The target, an HTH arsR-type domain-containing protein: MNNNVELCQCKEVQDQVVKNIKESIPDEAVVQKLAELFKVFGDGTRLKIIYALLQKELCVCDICEIVEMSQSSVSHQLRLLKTTGLVKYRKEGKTVFYSLDDEHVNSIFSVGLSHIKHKLNI

The starting design, an 85-residue minibinder: HSEEEQEEENEELIDELLFIDEELDSMLREARDIEFELKLKLRKAGPGERKRVRKILRDFEKNVVDPLMAKGDEVLLMIYELQSQ

Computed backbone of the complex, before any changes:
């Protein structure tokens, strides 16, 4: 049995795995868009608003009460969340209701929260 | 004007403001795409270009992105005030 063959196989498998991973890294623009997405999530106030909207479609007044913030502050955060594609709104009568934009936003937040609860043993 | 007529006018005003808000949102998304491309250009810029590209980026944010955000905030506040009446 050739010892060089065994050593080469181990090294060759690692080299191919590394090569495949390098070739599969998303394009730089995609990576930076993903980074920007997580920066939007990286704010405690925005996370509270997202949590509230995960539970129910809400108007601005209800969001303000839940997160204990001024209307101007909540409206500003909702603008930011809307323009980055995390929330949407609809009108019913004279009331505007906000909700999470799609199931991906729900999933990202819910998995993150679940992970943190596990880490904190709660 | 009757109370019912006022409510109908408020609903129509909110519809108009929401249309304006959607137009501002569309403009802001386009501005954010340009801002994003400038940020990518800045990451790739050599030392001789980096200062110039950074100035272009900051000027675009100050003169285009920030005003669009501020106008959108104003429109949402107007909608909120009409909802509270």
């Amino acid at each position: 049995m050739n010892n060089n063959v065994e050593l080469c196989q181990c090294k060759e498998v690692q080299d191919q795995v590394v090569k495949n991973i390098k070739e599969s890294i998303p394009d730089e623009a995609v990576v930076q868009k993903l980074a920007e997405l997580f920066k939007v999530f990286g704010d405690g106030t925005r996370l509270k608003i997202i949590y509230a909207l995960l539970q129910k479609e809400l108007c601005v007044c209800d969001i303000c009460e839940i997160v204990e913030m001024s209307q101007s502050s909540v409206s500003h955060q909702l603008r930011l969340l809307k323009t980055t594609g995390l929330v949407k709104y609809r009108k019913e009568g004279k009331t505007v209701f906000y909700s999470l934009d799609d199931e991906h936003v729900n999933s990202i937040f819910s998995v993150g929260l679940s992970h943190i609860k596990h880490k904190l043993n709660i | 004007h009757s109370e019912e007529e006022q409510e109908e006018e408020n609903e129509e005003l909110i519809d108009e403001l929401l249309f304006i808000d959607e137009e501002l949102d569309s403009m802001l998304r386009e501005a954010r795409d340009i801002e994003f491309e400038l940020k990518l250009k800045l990451r790739k810029a050599g030392p001789g270009e980096r200062k110039r590209v950074r100035k272009i980026l900051r000027d675009f944010e100050k003169n285009v992105v920030d005003p669009l955000m501020a106008k959108g905030d104003e429109v949402l506040l107007m909608i909120y005030e009409l909802q509270s009446q």

The binder laid two helices across a site rich in basic side chains. Its first helix ran from the target's strands and loop around Tyr89, Lys91 and Lys94, past Arg79, Lys82 and Thr83, to a helical patch spanning Glu28 to Glu36. Its second helix returned along target residues Arg79 to Gln71 and ended near Val60, Thr95 and Val96. All structures and binding effects described here were computed, so experiments might tell a different story.

The first mutant, L18E, replaced a leucine in the binder's first helix that rested against target Tyr89, Lys91 and Val96. Predicted affinity decreased sharply. The glutamate formed a salt bridge with target Lys91 but gave up the leucine's packing, and binder Glu7 lost its hold on target Lys94. An ion pair was probably poor compensation for putting a charge against a largely nonpolar patch.

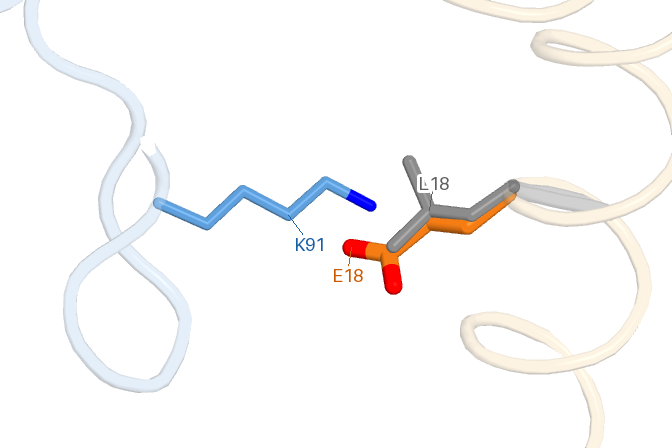
L18E beside target Lys91, with the old binder laid onto the new pose, the old side chain in gray, the new one in orange and the target in blue. Dashes in these pictures mark polar contacts in a single prediction; a bond that most other predictions lack is treated as absent in the text.

E7D+L28I, also made on the starting design, changed binder Glu7, which paired with target Lys94, and binder Leu28, which touched target Thr83. Predicted affinity increased, and this became the best design so far. Both new residues kept their predecessors' contacts. Elsewhere, binder Arg29 settled against target Thr83, while binder Tyr80 exchanged target Cys61 for Ser75 and a hydrogen bond to Tyr98. A subtle change in fit may have helped, but neither substitution was tested alone.

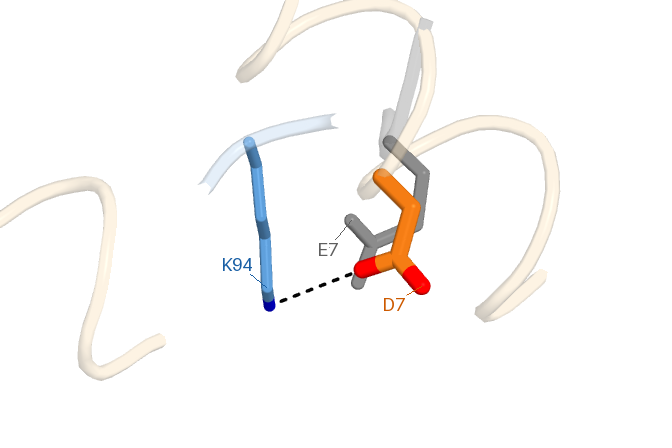
E7D shown with target Lys94.

In D25I+L40Y+L82M, binder Asp25 had formed salt bridges with target Arg79 and Lys82, binder Leu40 had lain against target Ala29 and Gln32, and binder Leu82 had only grazed target Lys94. The combination decreased predicted affinity. The isoleucine touched target Lys82 and Thr83, the tyrosine shifted to target Glu28, and the methionine stayed marginal. Losing a polar partner for the target's basic pair was a plausible cost, though the other substitutions could have contributed.

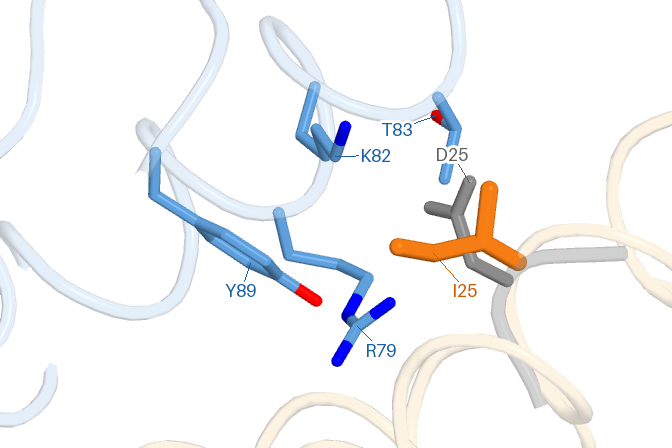
D25I among target Arg79, Lys82, Thr83 and Tyr89.

E81Q neutralized a glutamate on the binder's second helix that had no lasting contact with the target. Predicted affinity was essentially unchanged, and the substitution was not kept. The glutamine found no steady partner either, which suggested that the charge here mattered little.

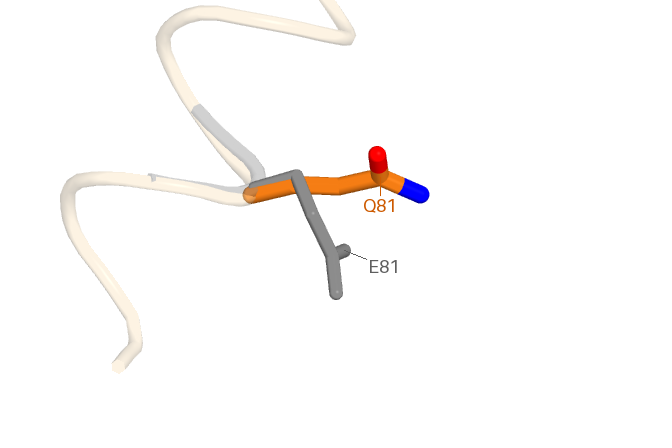
E81Q, with no target residue near enough to be drawn.

Binder Gln83, changed next by Q83W, lay against target Thr95 and Val96 and hydrogen-bonded to the Val96 backbone. A large decrease in predicted affinity followed. The tryptophan spread over target Cys59, Cys61, Lys94 and Thr95 and hydrogen-bonded to Thr95, but the bond to Val96 was gone. A glutamine amide suits the exposed edge of a strand, and broader contact from a bulky ring apparently could not replace that fit.

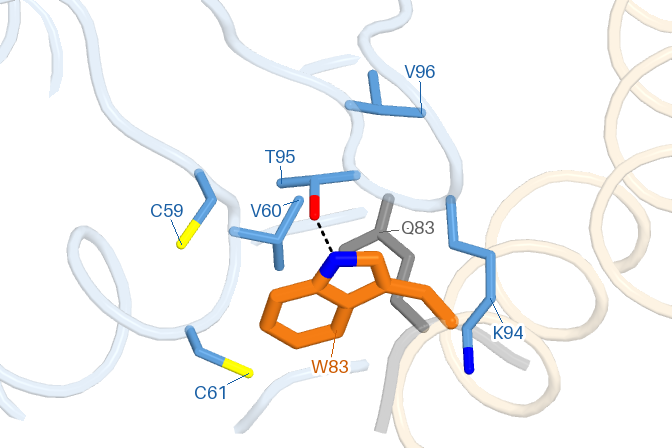
Q83W with target Cys59, Val60, Cys61, Lys94, Thr95 and Val96.

E22Q+L40F+D73Q involved both helices. Binder Glu22 had a salt bridge to target Lys82 and a hydrogen bond to Tyr89, binder Leu40 touched target Ala29 and Gln32, and binder Asp73 hydrogen-bonded to target His76. Predicted affinity decreased for this mutant. Binder Gln22 scarcely reached target Tyr89, whereas binder Phe40 added target Glu28 to its contacts and binder Gln73 bonded to target Ser75 and the backbone of Ser72 and His76. The lost interactions at position 22 seemed the likeliest cause, although binder Leu77 also parted from target Ser72.

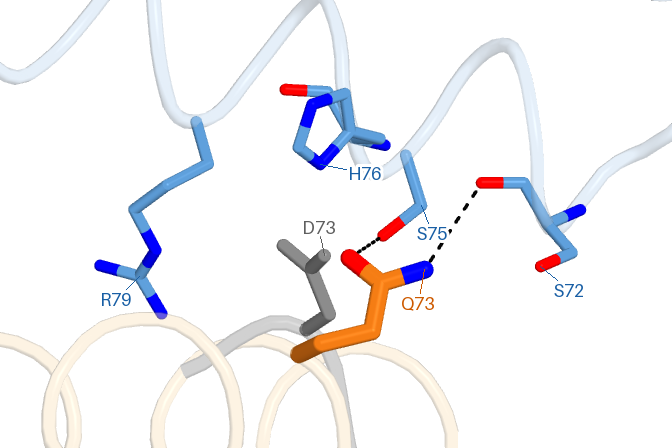
D73Q near target Ser72, Ser75, His76 and Arg79.

E22Y changed only binder Glu22, the partner of target Lys82 and Tyr89. The result was a decrease in predicted affinity. The tyrosine made no stable contact with the target, and a salt bridge from binder Asp21 to target Lys82 did not make up the difference. This single substitution supported the idea that the glutamate's charge and hydrogen bond were useful.

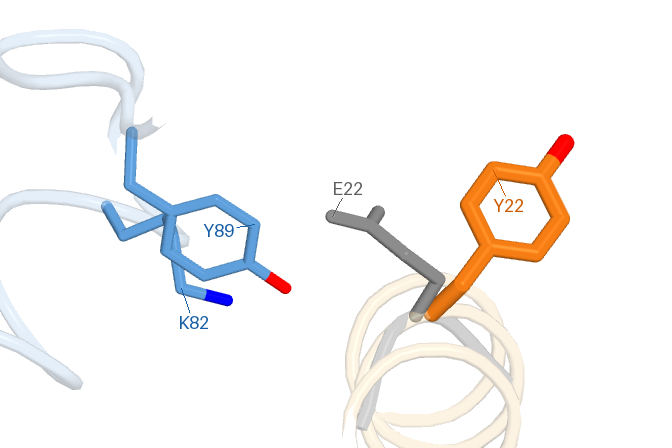
E22Y beside target Lys82 and Tyr89.

D25T+R29D replaced binder Asp25, paired with target Arg79 and Lys82, and binder Arg29, which touched target Thr83 and bonded to the Lys82 backbone despite that lysine's like charge. Predicted affinity decreased steeply. The threonine held both basic residues through hydrogen bonds, but the new aspartate hardly reached target Thr83, and the backbone of binder Gly72 lost its bond to target Arg79. The reach and backbone bond of binder Arg29 may have been worth more than relief from repulsion, though this mutant did not separate the substitutions.

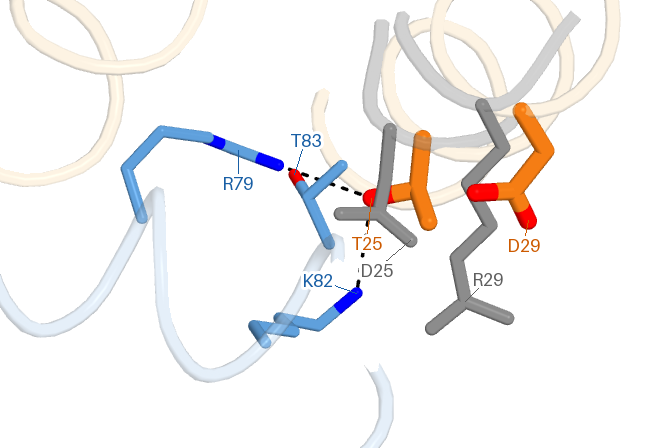
D25T+R29D with target Arg79, Lys82 and Thr83.

D15H+E22K altered two binder acids: Asp15, which paired with target Lys91, and Glu22, which paired with target Lys82. Here predicted affinity decreased greatly. The binder could not be placed reliably on the target, so no new contacts could be assigned. Removing both acids and bringing a lysine toward a basic surface probably undermined the charge match.

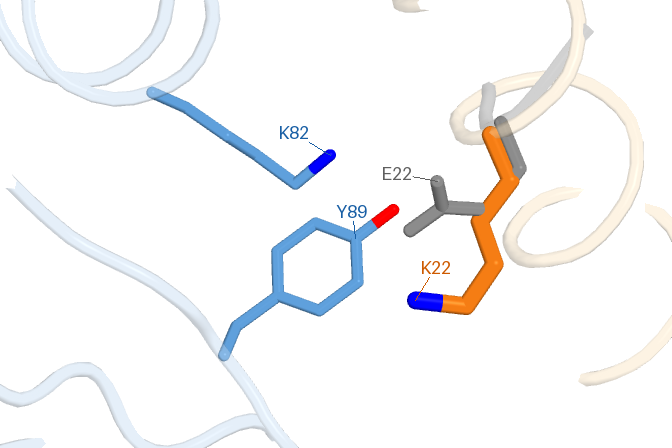
E22K near target Lys82 and Tyr89, with the mutant laid onto the earlier design's pose.

D21E lengthened binder Asp21, which had a salt bridge to target Arg79 and both touched and hydrogen-bonded to target Tyr89. Predicted affinity stayed about level, so the aspartate remained. The glutamate kept the salt bridge and the ring contact but not the hydrogen bond, suggesting that either acid could serve.

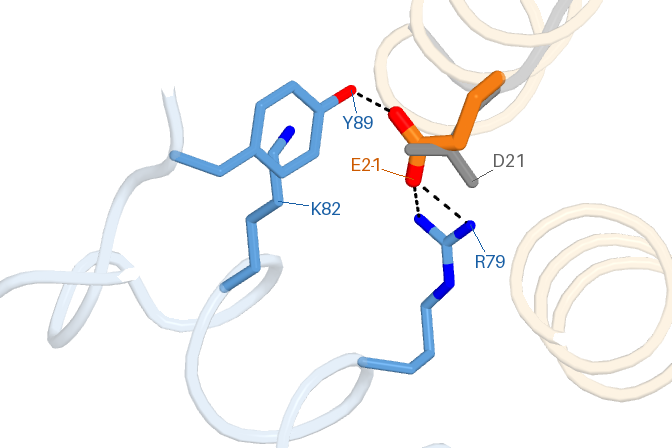
D21E among target Arg79, Lys82 and Tyr89.

L18M+D25T+D73S changed the binder's leucine on target Tyr89, Lys91 and Val96, its aspartate between target Arg79 and Lys82, and its aspartate at target His76. Together they increased predicted affinity, and all three joined E7D+L28I in the best design so far. The methionine lay against target Tyr89 and Lys91, the threonine hydrogen-bonded to Arg79 and Lys82, and the serine kept a bond to His76. Binder Asp21 also gained a salt bridge to target Lys82, binder Arg29 a bond to the target's Thr83 backbone, and binder Met69 contact with target Leu80. No single substitution could be credited, but the presence of D25T here pointed to R29D as the likelier liability in the earlier pair.

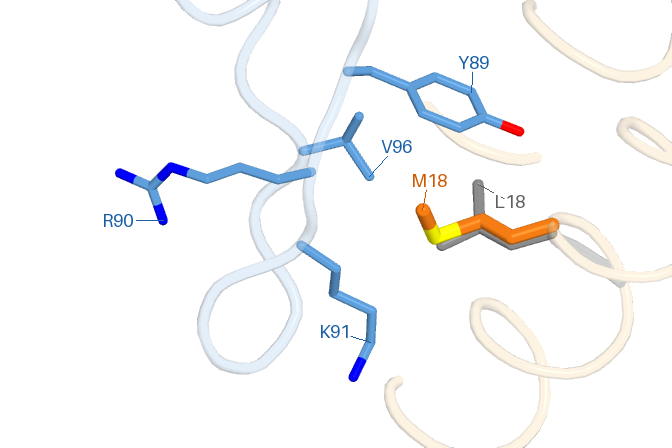
L18M with target Tyr89, Arg90, Lys91 and Val96.

L76P replaced a leucine in the binder's second helix that sat against target Leu78 and Arg79. The decrease in predicted affinity was large. The proline touched target Ser75 instead. It lacks both leucine's reach and the backbone hydrogen that a helix needs, so lost packing and helix distortion were both plausible reasons.

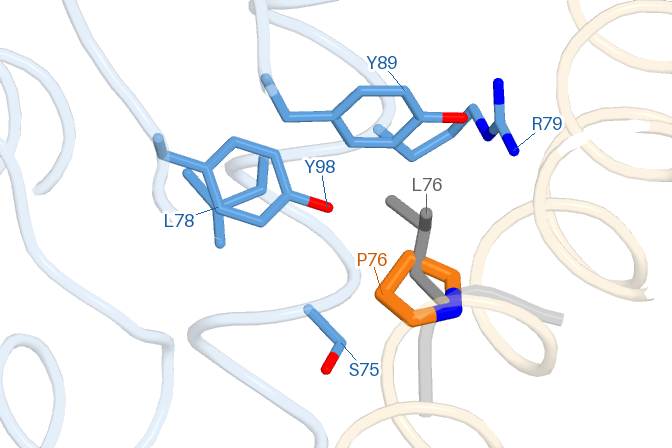
L76P amid target Ser75, Leu78, Arg79, Tyr89 and Tyr98.

With D33N, the binder aspartate that paired with target Lys33 became an amide. There was no appreciable change in predicted affinity, and the mutant was set aside. The asparagine only brushed the lysine, so this salt bridge appeared dispensable, perhaps because water competes well for exposed charges.

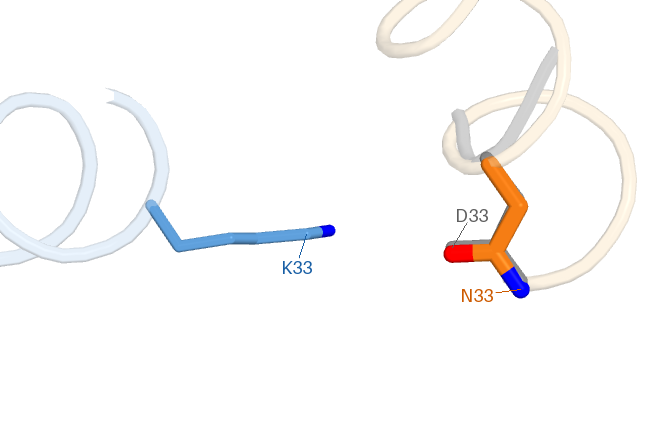
D33N beside target Lys33.

R43L replaced binder Arg43, which formed a salt bridge with target Glu28 and leaned on target Gln32. Predicted affinity held roughly steady, and the arginine stayed. The leucine touched both target residues without the ion pair, so either packing compensated or this end of the interface contributed little.

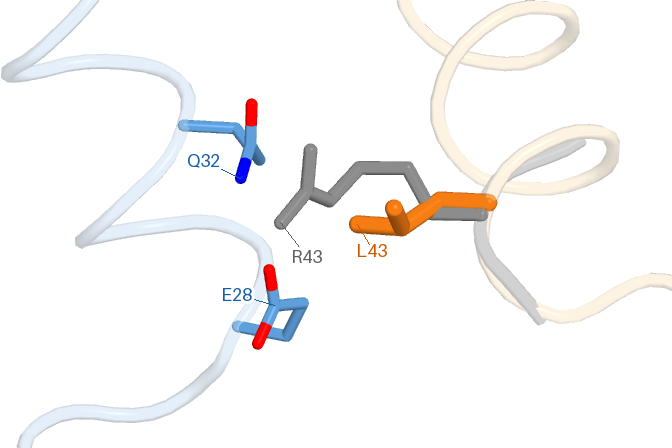
R43L with target Glu28 and Gln32.

Y80A removed the ring of binder Tyr80, which lay against target Val60, Cys61 and Gln71 and hydrogen-bonded to Gln71. Predicted affinity increased, and the substitution was carried forward. The alanine touched only target Val60, but binder Gln83 regained its packing against target Val96, and binder Ser84 formed a hydrogen bond to target Gln71. The smaller side chain may have let the end of the helix sit more comfortably.

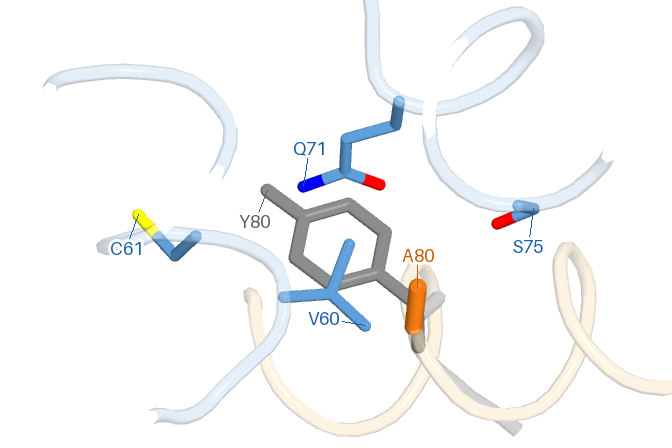
Y80A near target Val60, Cys61, Gln71 and Ser75.

In T25Y+L77N+S84R, binder Thr25 had bonded to target Arg79 and Lys82, binder Leu77 had touched target Gln71 and Ser72, and binder Ser84 had bonded to target Gln71. Relative to the best design so far, predicted affinity decreased. The tyrosine traded its position's hydrogen bonds for contact with target Thr83, the asparagine bonded to target Gln71, and the arginine only skimmed that glutamine. Binder Arg29 also lost its bond to the target's Lys82 backbone. As with D25I, the loss of polar contacts at position 25 was a reasonable suspect, but it was not isolated.

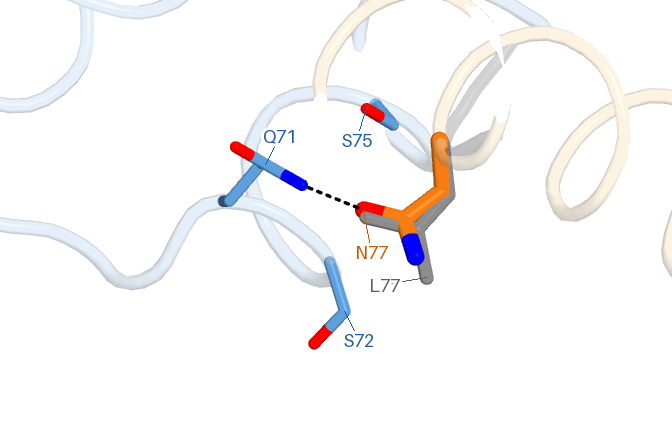
L77N with target Gln71, Ser72 and Ser75.

The best design overall carried E7D+L18M+D25T+L28I+D73S+Y80A. Its predicted affinity was far higher than that of the starting design, and its interface was modelled with confidence.

Its sequence: HSEEEQDEENEELIDELMFIDEELTSMIREARDIEFELKLKLRKAGPGERKRVRKILRDFEKNVVDPLMAKGSEVLLMIAELQSQ

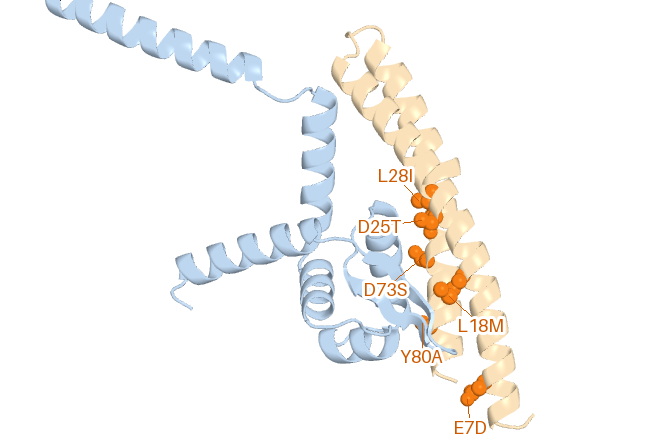
The whole final complex, with the target in pale blue, the binder in pale orange and the side chains that differ from the start as orange spheres.

The predictions favored a first helix that offered acidic and polar groups to the target's basic surface. That meant glutamate at binder position 22 for target Lys82 and Tyr89, either acid at position 21 for target Arg79, and a small hydrogen-bonding residue, threonine or aspartate, at position 25. Acids at binder positions 7, 11 and 15 met target Lys91 and Lys94, although their separate contributions were not established. Binder position 18 suited leucine or methionine over target Tyr89 and Val96, and arginine appeared worth keeping at position 29 for its reach to the target backbone.

On the binder's second helix, the predictions favored Leu76 against target Leu78 and Arg79, a small residue at position 80 beside target Val60, and Gln83 on the backbone of target Val96. The charges at binder positions 33, 43 and 81 could each be removed with little predicted effect. The choices to avoid were an acid at binder position 18, loss of the acid at 22, proline at 76, tryptophan at 83 and, less certainly, a bulky hydrophobic residue at 25 or a short acid at 29.